The target is the biotin carboxyl carrier protein of bacterial acetyl-CoA carboxylase, and the binder is a nanobody. Residues are numbered sequentially along each chain.

Target sequence: GHTVKSPMVGTFYRASNPGAKPFVEIGDTIKEGETICIVEAMKILNEIEADKSGTVTKILVDNGQAVEYGQPLYVIE

Starting nanobody: QVQLQESGGGLVQAGGSLRLSCAASGSLSSFPLVGWYRQAPGKQREFVAISNDEDAKYAGSVKGRFTISRDNAKNTVYLQMNSLEPEDTAVYYCNVIGSRSFYWGQGTQVTVSA

Predicted structure:
Amino acid sequence: GHTVKSPMVGTFYRASNPGAKPFVEIGDTIKEGETICIVEAMKILNEIEADKSGTVTKILVDNGQAVEYGQPLYVIE
Amino acid sequence: QVQLQESGGGLVQAGGSLRLSCAASGSLSSFPLVGWYRQAPGKQREFVAISNDEDAKYAGSVKGRFTISRDNAKNTVYLQMNSLEPEDTAVYYCNVIGSRSFYWGQGTQVTVSA
């Protein structure tokens, strides 16, 4: 399957704020350009968009985990 | 759409300094984050520096030697590189990051001779 990778260094969040519904869950069908997570850097919340359409089969990073440039975040089919 | 063009790279002896510039074709004030990455031969592109208007973060290998800055009036991002080492040899890429937009430059070669 296709791996969606972080375009930047930062902290990974599954939702727009604490307590909000996650952007995506395993089993969701998503479209290219749809916001799927946040990577926060320097107190700026950056929306990460899916780079291809498909169904989310894995979430590879925990909420609140630090991520590097190029780090896999999701697997989609 | 924003286009970025790096300049200021070149050949320098170890211990030397270079200042890289990254000219943007549009307003940098639309991009809260700016950054620099580098790619050495045979390696993956790696993080060097990222900055907002107040603070900056650096990769451990360059901390204390490199300084990222930007001038929104000139739509230019800078990387001051001091105390260069041969291990700093790479193509350096700037990027700018908005909430839904990520733009990369074409890169500029930096070569540090022993």
């Amino acid at each position: 399957g296709h791996t969606v990778k972080s375009p930047m260094v930062g902290t990974f969040y599954r939702a727009s704020n604490p307590g909000a519904k996650p952007f995506v869950e395993i089993g969701d069908t998503i479209k290219e350009g749809e916001t799927i997570c946040i990577v926060e850097a320097m107190k700026i919340l950056n929306e990460i968009e899916a780079d291809k359409s498909g169904t989310v089969t894995k979430i590879l990073v925990d909420n609140g985990q630090a991520v590097e440039y190029g780090q896999p975040l999701y697997v989609i089919e | 759409q924003v286009q970025l063009q790096e300049s200021g790279g070149g050949l320098v002896q170890a211990g030397g300094s270079l200042r890289l510039s990254c000219a943007a074709s549009g307003s940098l004030s639309s991009f809260p984050l700016v950054g620099w990455y580098r790619q050495a031969p045979g390696k993956q592109r790696e993080f060097v520096a990222i900055s907002n208007d107040e603070d900056a973060k650096y990769a451990g290998s360059v901390k204390g030697r490199f300084t990222i800055s930007r001038d929104n009036a000139k739509n230019t991002v800078y990387l001051q590189m001091n105390s260069l080492e041969p291990e700093d040899t790479a193509v350096y890429y700037c990027n700018v990051i908005g909430s839904r937009s990520f733009y990369w430059g074409q890169g500029t070669q930096v070569t540090v001779s022993a």

Everything said here about structure or binding comes from computer prediction; none of it was measured in a laboratory.

## N52V in CDR2

The first substitution replaced the binder's N52, in the CDR2 loop, with valine. The starting design had no trustworthy predicted placement on the target, so what N52 touched is unknown. The interaction made by the N52V variant was predicted to lose strength against the baseline, and the starting design stayed in place. V52 had no reliable placement either, so the contacts offer no explanation. The swap did trade a polar side chain for a greasy one.

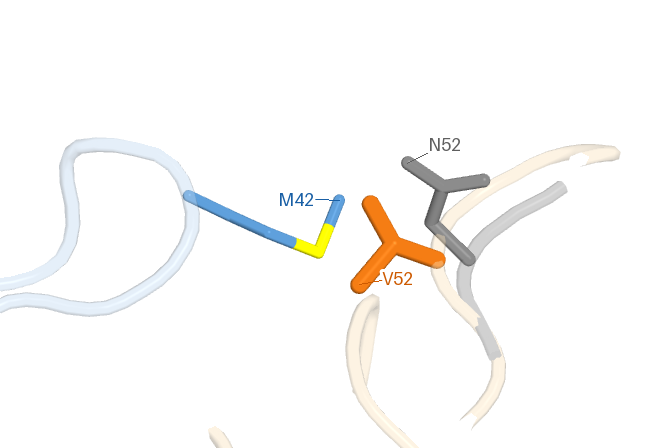
N52V, with the old side chain in gray, the new one in orange and the target's M42 in blue; the old binder is laid onto the new pose. The close-ups each come from a single predicted structure, whose polar contacts are dashed; the text follows the consensus of the predictions, so the two can differ.

## L33F in CDR1

Next, L33 in CDR1 became phenylalanine, a larger, aromatic but still nonpolar residue. The baseline was still the unplaced starting design, so L33's partners were unknown. Binding to the target, given L33F, was predicted to drop, and the substitution was not kept. F33 gained no dependable placement. Its extra bulk may be a poor fit, but no contacts were available to test that idea.

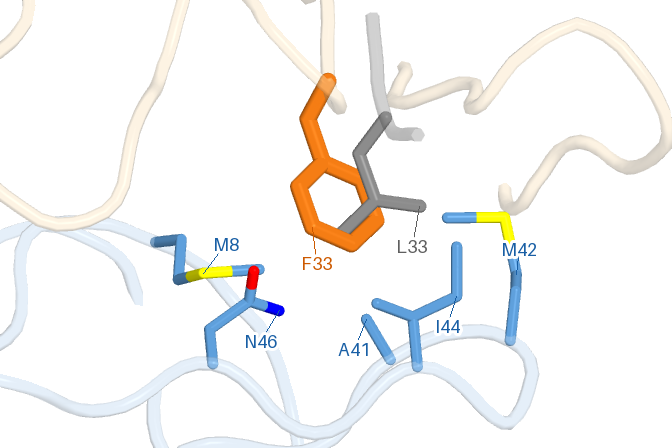
L33F, shown near the target's M8, A41, M42, I44 and N46.

## R100Y in CDR3

This design changed R100, in CDR3, to tyrosine, again from a baseline whose contacts could not be read. The R100Y variant probably binds the target worse, according to the prediction, so R100 remained. The new tyrosine was not confidently placed. The substitution removed a positive charge, which could matter against a target rich in acidic residues, though no contact confirmed it here.

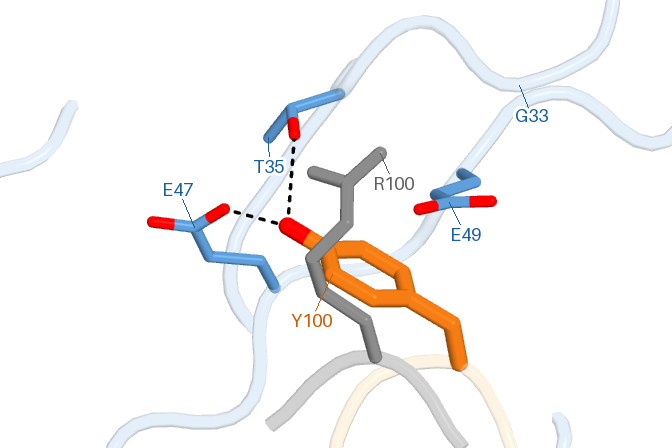
R100Y, shown near the target's G33, T35, E47 and E49.

## P32Y in CDR1

P32 sits beside L33 in CDR1. Here it became tyrosine, still on the starting design, with no known contacts to lose. The predicted affinity for P32Y was a decline from the baseline, and the proline stayed. Y32 came without a reliable pose, so the cause is open. Proline is compact and rigid while tyrosine is large and more flexible, and either difference could count.

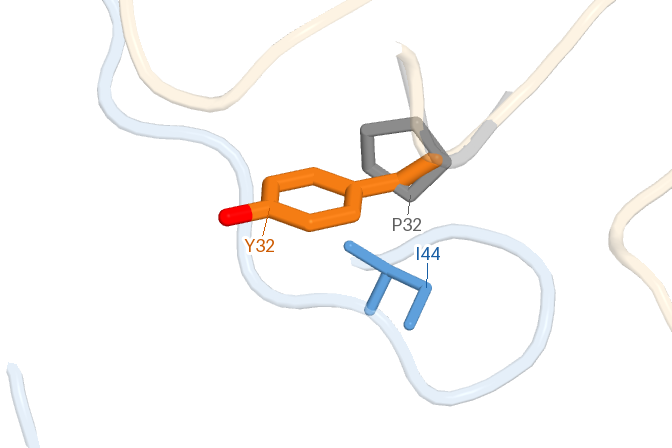
P32Y, shown near the target's I44.

## N52T + S99R in CDR2 and CDR3

Two substitutions arrived together: N52 became threonine in CDR2, and S99 became arginine in CDR3. Neither old residue had a known partner. For N52T + S99R, predicted target affinity versus the baseline was higher, and both were carried forward. T52 now rested against the target's M42, while R99 lay against E47 and shared a backbone-to-backbone hydrogen bond with it. A positive residue beside an acidic one is a sensible match, but the pair cannot be credited separately.

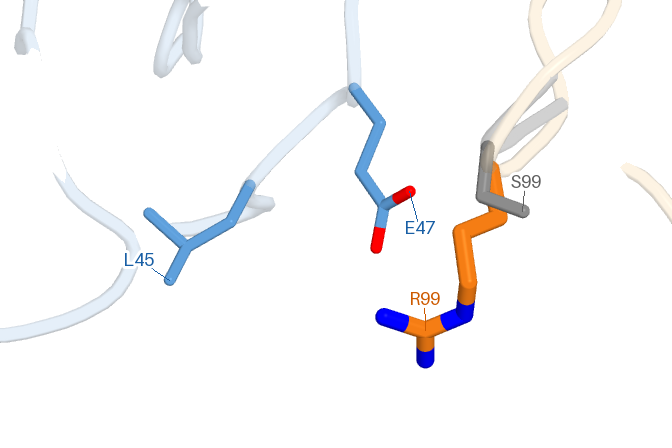
S99R, shown near the target's L45 and E47.

## R99K in CDR3

The new R99 was then exchanged for lysine. In the baseline it lay against E47 and bonded to it backbone to backbone. With R99K present, the binder's hold on the target was expected to stay about the same, so the baseline kept its arginine. K99 retained both contacts and added a salt bridge to E47. Nearby, the binder's R100 gained hydrogen bonds to T35 and the backbone of G33, and a contact with E49. Lysine and arginine share a positive charge, which may be why they were interchangeable.

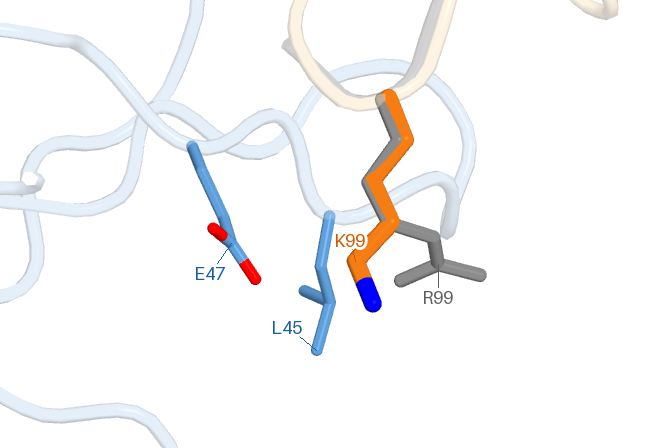
R99K, shown near the target's L45 and E47.

## T52G in CDR2

T52, which touched the target's M42 from CDR2, was cut back to glycine. The interaction made by the T52G variant was predicted to weaken against the baseline, and threonine stayed. G52 had no reliable placement. Glycine has no side chain to offer M42, and it also loosens the loop, so either effect could contribute.

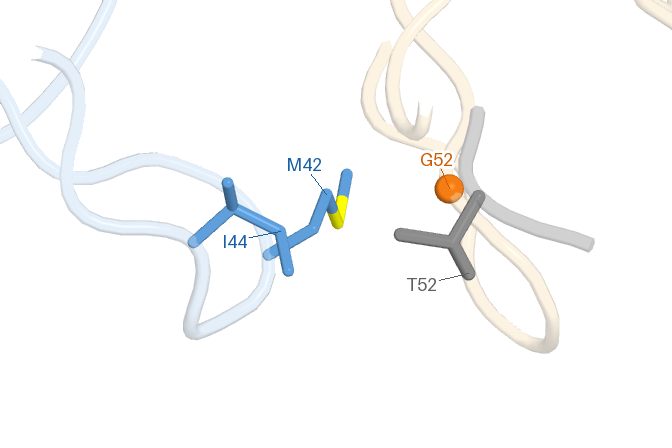
T52G, shown near the target's M42 and I44.

## L33Y in CDR1

L33 could now be seen nestling against the target's I44. This design made it tyrosine. Binding to the target, given L33Y, was predicted to drop steeply, and the leucine remained. The confident placement of residue 33 was lost. Tyrosine is both bulkier than leucine and partly polar, which probably suits a greasy neighbor such as I44 less well.

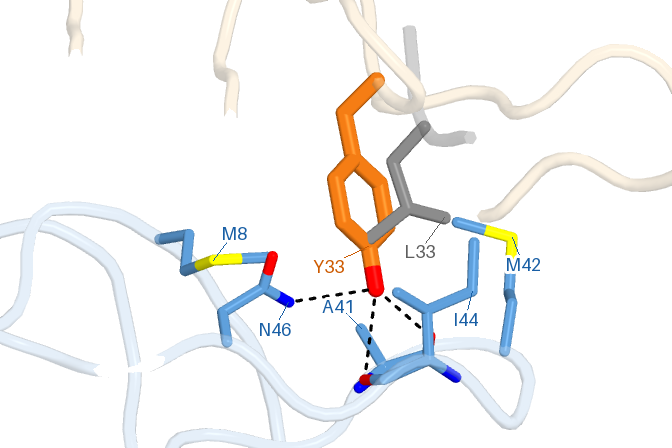
L33Y, shown near the target's M8, A41, M42, I44 and N46.

## L33N in CDR1

The same leucine, still against I44, was next replaced by asparagine, which is closer to it in size but polar. The L33N variant probably binds the target much worse, by the same kind of prediction, and was set aside. N33 had no dependable contacts. Because size changed little, the likelier problem is a polar group where a nonpolar one had met isoleucine.

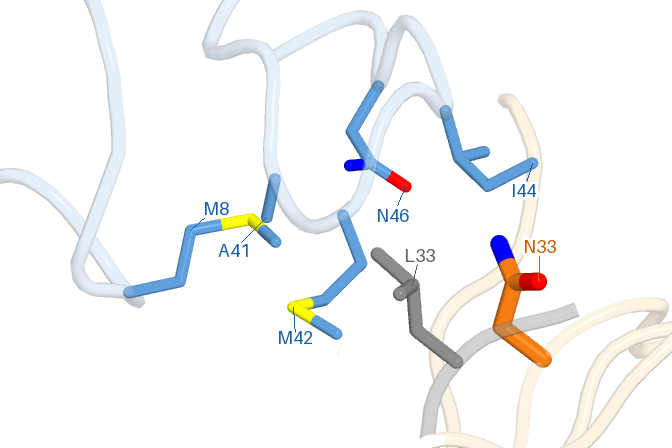
L33N, shown near the target's M8, A41, M42, I44 and N46.

## F102L in CDR3

F102, near the end of CDR3, lay against the target's P7, M8 and I48. It was changed to leucine. The predicted affinity for F102L was a large improvement over the baseline, and the substitution was carried forward. L102 kept P7 and M8 but let go of I48. Elsewhere, the binder's I50 reached V9, T52 reached I44, and the backbone of G98 hydrogen-bonded to N46. A smaller nonpolar side chain may have let the surrounding loops settle closer.

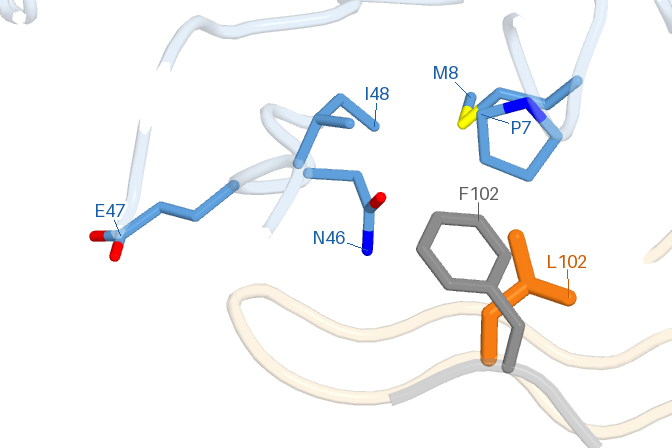
F102L, shown near the target's P7, M8, N46, E47 and I48.

## I50E in CDR2

I50, in CDR2, touched the target's V9 and M42. The substitution made it glutamate, swapping a greasy side chain for a negatively charged one. For I50E, predicted target affinity versus the baseline was higher, so glutamate was carried forward. E50 kept M42 and gave up V9, which the framework residue Y37 now covered. No charged partner for E50 appeared, so the contacts do not fully explain the gain.

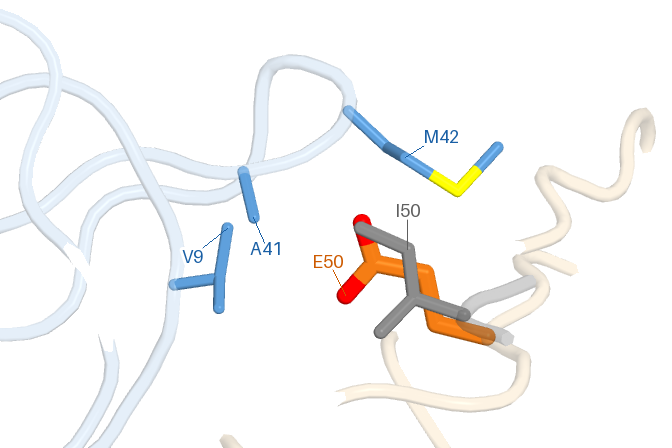
I50E, shown near the target's V9, A41 and M42.

## R99S in CDR3

By this point the binder's R99 lay against L45 and E47, with a salt bridge and a backbone-to-backbone hydrogen bond to E47. It was returned to serine. With R99S present, the binder's hold on the target was expected to loosen, and arginine stayed. S99 kept only the backbone bond, and T52 lost its contact with I44. Serine is short and uncharged, so it cannot replace the salt bridge, a likely part of the cost.

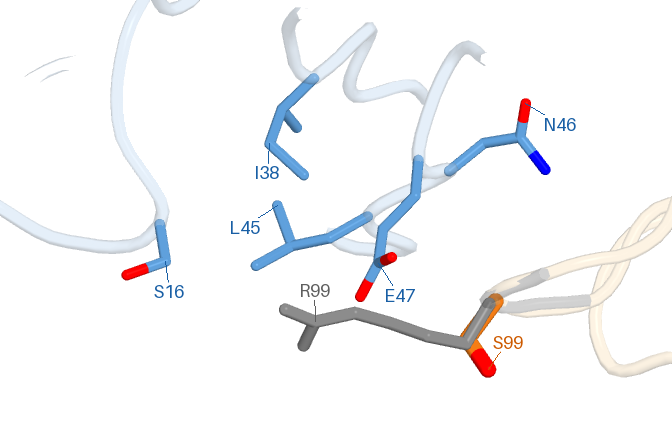
R99S, shown near the target's S16, I38, L45, N46 and E47.

## L102D in CDR3

L102, resting on P7 and M8, was changed to aspartate. The interaction made by the L102D variant was predicted to lose a great deal of strength against the baseline, and leucine was retained. D102 had no confident placement. A negative charge is a poor substitute for a nonpolar side chain facing proline and methionine, which probably accounts for much of the loss.

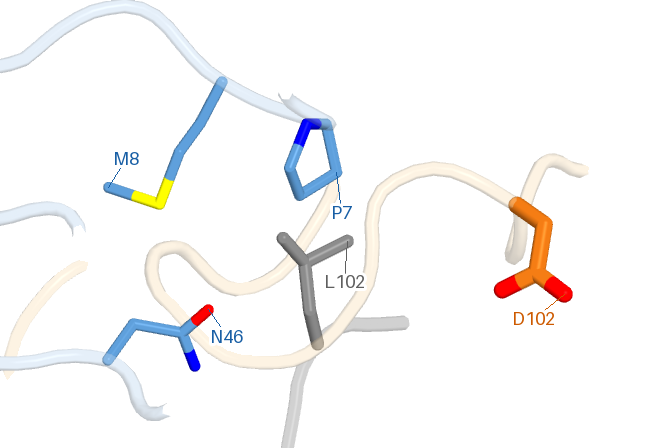
L102D, laid onto the earlier design's pose, near the target's P7, M8 and N46.

## S51G + S101P in CDR2 and CDR3

Two serines changed together: S51, which only grazed M42 from CDR2, became glycine, and S101, whose backbone hydrogen-bonded to N46 from CDR3, became proline. Binding to the target, given S51G + S101P, was predicted to fall sharply, and neither was kept. Neither new residue was reliably placed. Proline stiffens a backbone and limits its hydrogen bonding, a plausible source of trouble at 101, but the two effects were never separated.

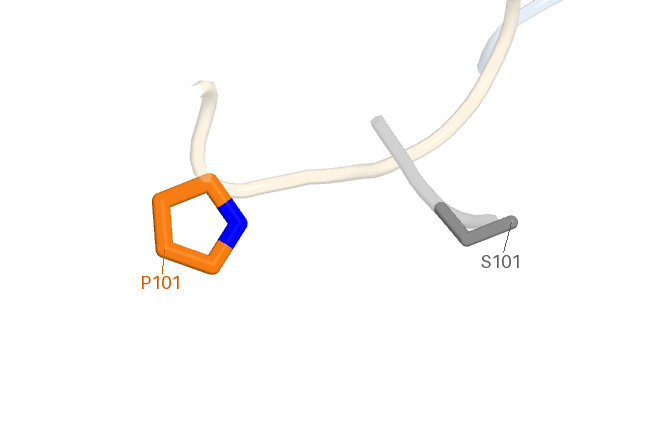
S101P, laid onto the earlier design's pose, with no target residue close enough to be drawn.

## S101R + L102R in CDR3

Here both S101, with its backbone bond to N46, and L102, with its contacts to P7 and M8, became arginine. The S101R + L102R variant probably binds the target far worse, on the model's reading, and the baseline was unchanged. Both arginines lacked a dependable placement. Two large, charged side chains replaced a small one and a greasy one. The loss of L102 may well contribute, given the outcome of L102D, but the shares are unknown.

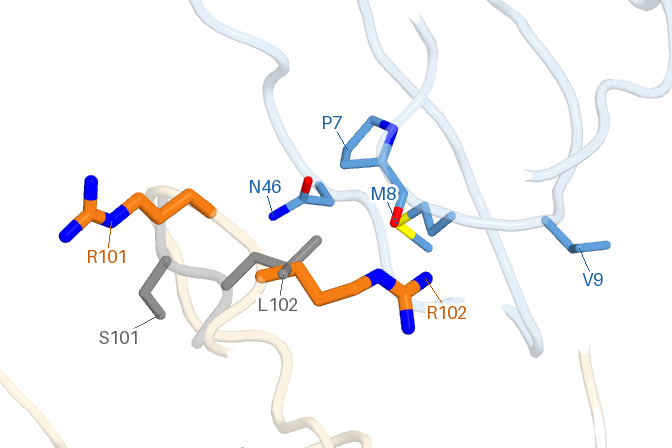
S101R + L102R, laid onto the earlier design's pose, near the target's P7, M8, V9 and N46.

## I97S in CDR3

I97, at the start of the CDR3 contact stretch, lay against the target's M8 and N46. It became serine. The predicted affinity for I97S was a decline from the baseline, so isoleucine stayed. S97 formed a hydrogen bond to N46 but no longer covered M8. The contacts of L33 and T52 with I44 disappeared, as did G98's backbone bond to N46. One new polar contact apparently did not repay the lost nonpolar surface.

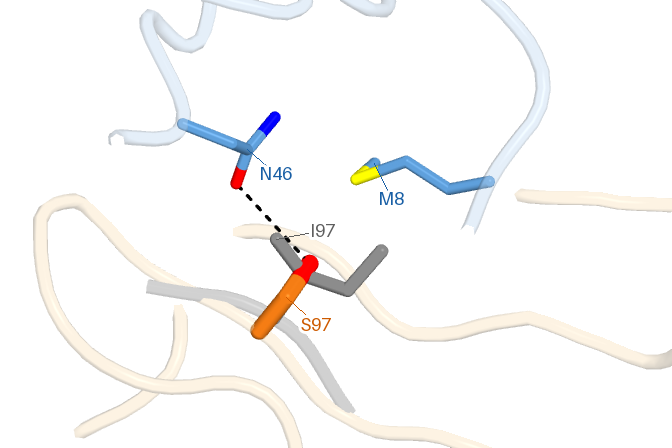
I97S, shown near the target's M8 and N46.

## L33A in CDR1

L33 now touched both M42 and I44, and this design shortened it to alanine. For L33A, predicted target affinity versus the baseline was much lower, and leucine was kept. A33 had no confident placement. Alanine is nonpolar too, so the likely shortfall is size: too little side chain to fill the space beside methionine and isoleucine.

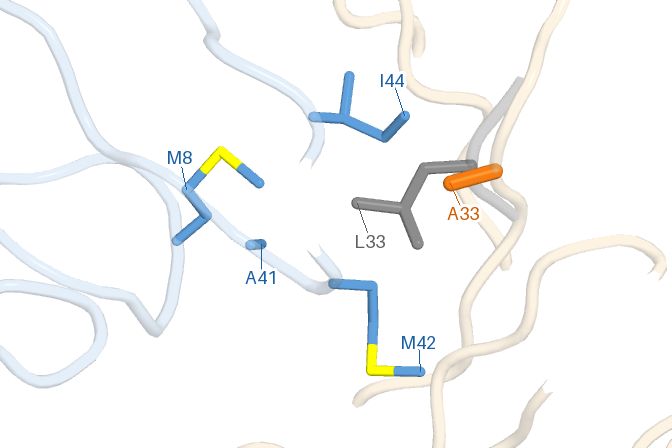
L33A, shown near the target's M8, A41, M42 and I44.

## P32Y in CDR1, on the current baseline

P32Y was tried once more, this time with P32 visibly resting on I44. With P32Y present, the binder's hold on the target was expected to loosen considerably, and proline stayed. Y32 still touched I44, but T52 lost I44, D55 lost M42, and G98 lost its backbone bond to N46. The bulkier side chain may have disturbed its surroundings rather than its own contact.

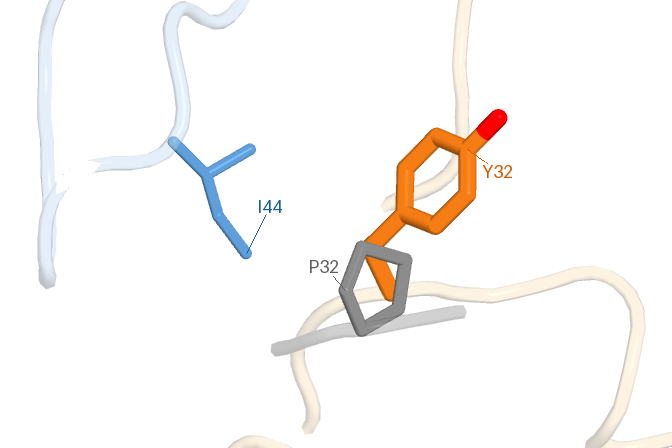
P32Y, shown near the target's I44.

## The final design

The best design overall was the baseline set by I50E. It carries N52T, S99R, F102L and I50E, and was predicted to bind far better than the starting nanobody, with a confident interface.

Final nanobody: QVQLQESGGGLVQAGGSLRLSCAASGSLSSFPLVGWYRQAPGKQREFVAESTDEDAKYAGSVKGRFTISRDNAKNTVYLQMNSLEPEDTAVYYCNVIGRRSLYWGQGTQVTVSA

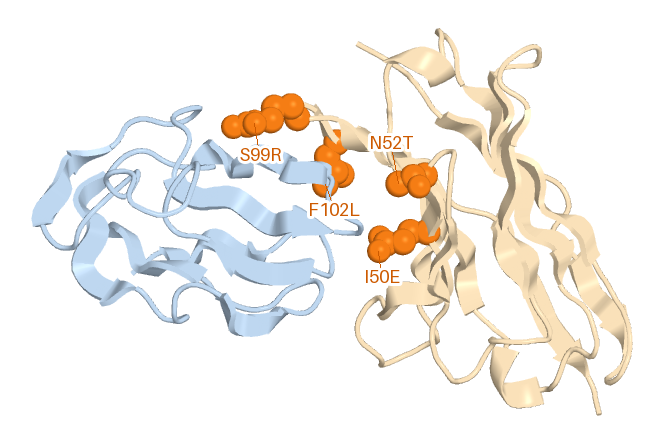
The whole final complex, with the target in pale blue, the binder in pale orange and the side chains that differ from the start as orange spheres.

## What this target wants from a binder

The predictions favor a binder that pairs nonpolar side chains with the target's greasy patch and positive ones with its acidic edge.

At binder position 33, leucine serves M42 and I44. Larger aromatic, polar and shorter replacements were all predicted to be worse, so both size and greasiness seem to matter. Position 102 favors leucine against P7 and M8: phenylalanine was weaker there, and aspartate much weaker. Isoleucine at 97 covers M8 better than serine, and proline at 32 is preferred to tyrosine beside I44.

Position 99 wants a positive charge near E47, where arginine and lysine looked equivalent and serine fell short. R100 also reaches E47 and E49. Its replacement by tyrosine looked worse, though that was tested only before the pose was clear.

Threonine at 52 suits M42 and I44 better than glycine. Its gain over asparagine came alongside S99R, so its own share is uncertain. Glutamate at 50 was favored over isoleucine, for reasons the contacts leave partly open.

The backbones of G98 and S101 bond to N46, so changes that bring stiffness or bulk there deserve caution, although S101 was only ever changed with a partner. Above all, avoid charge at 102 and anything but leucine at 33.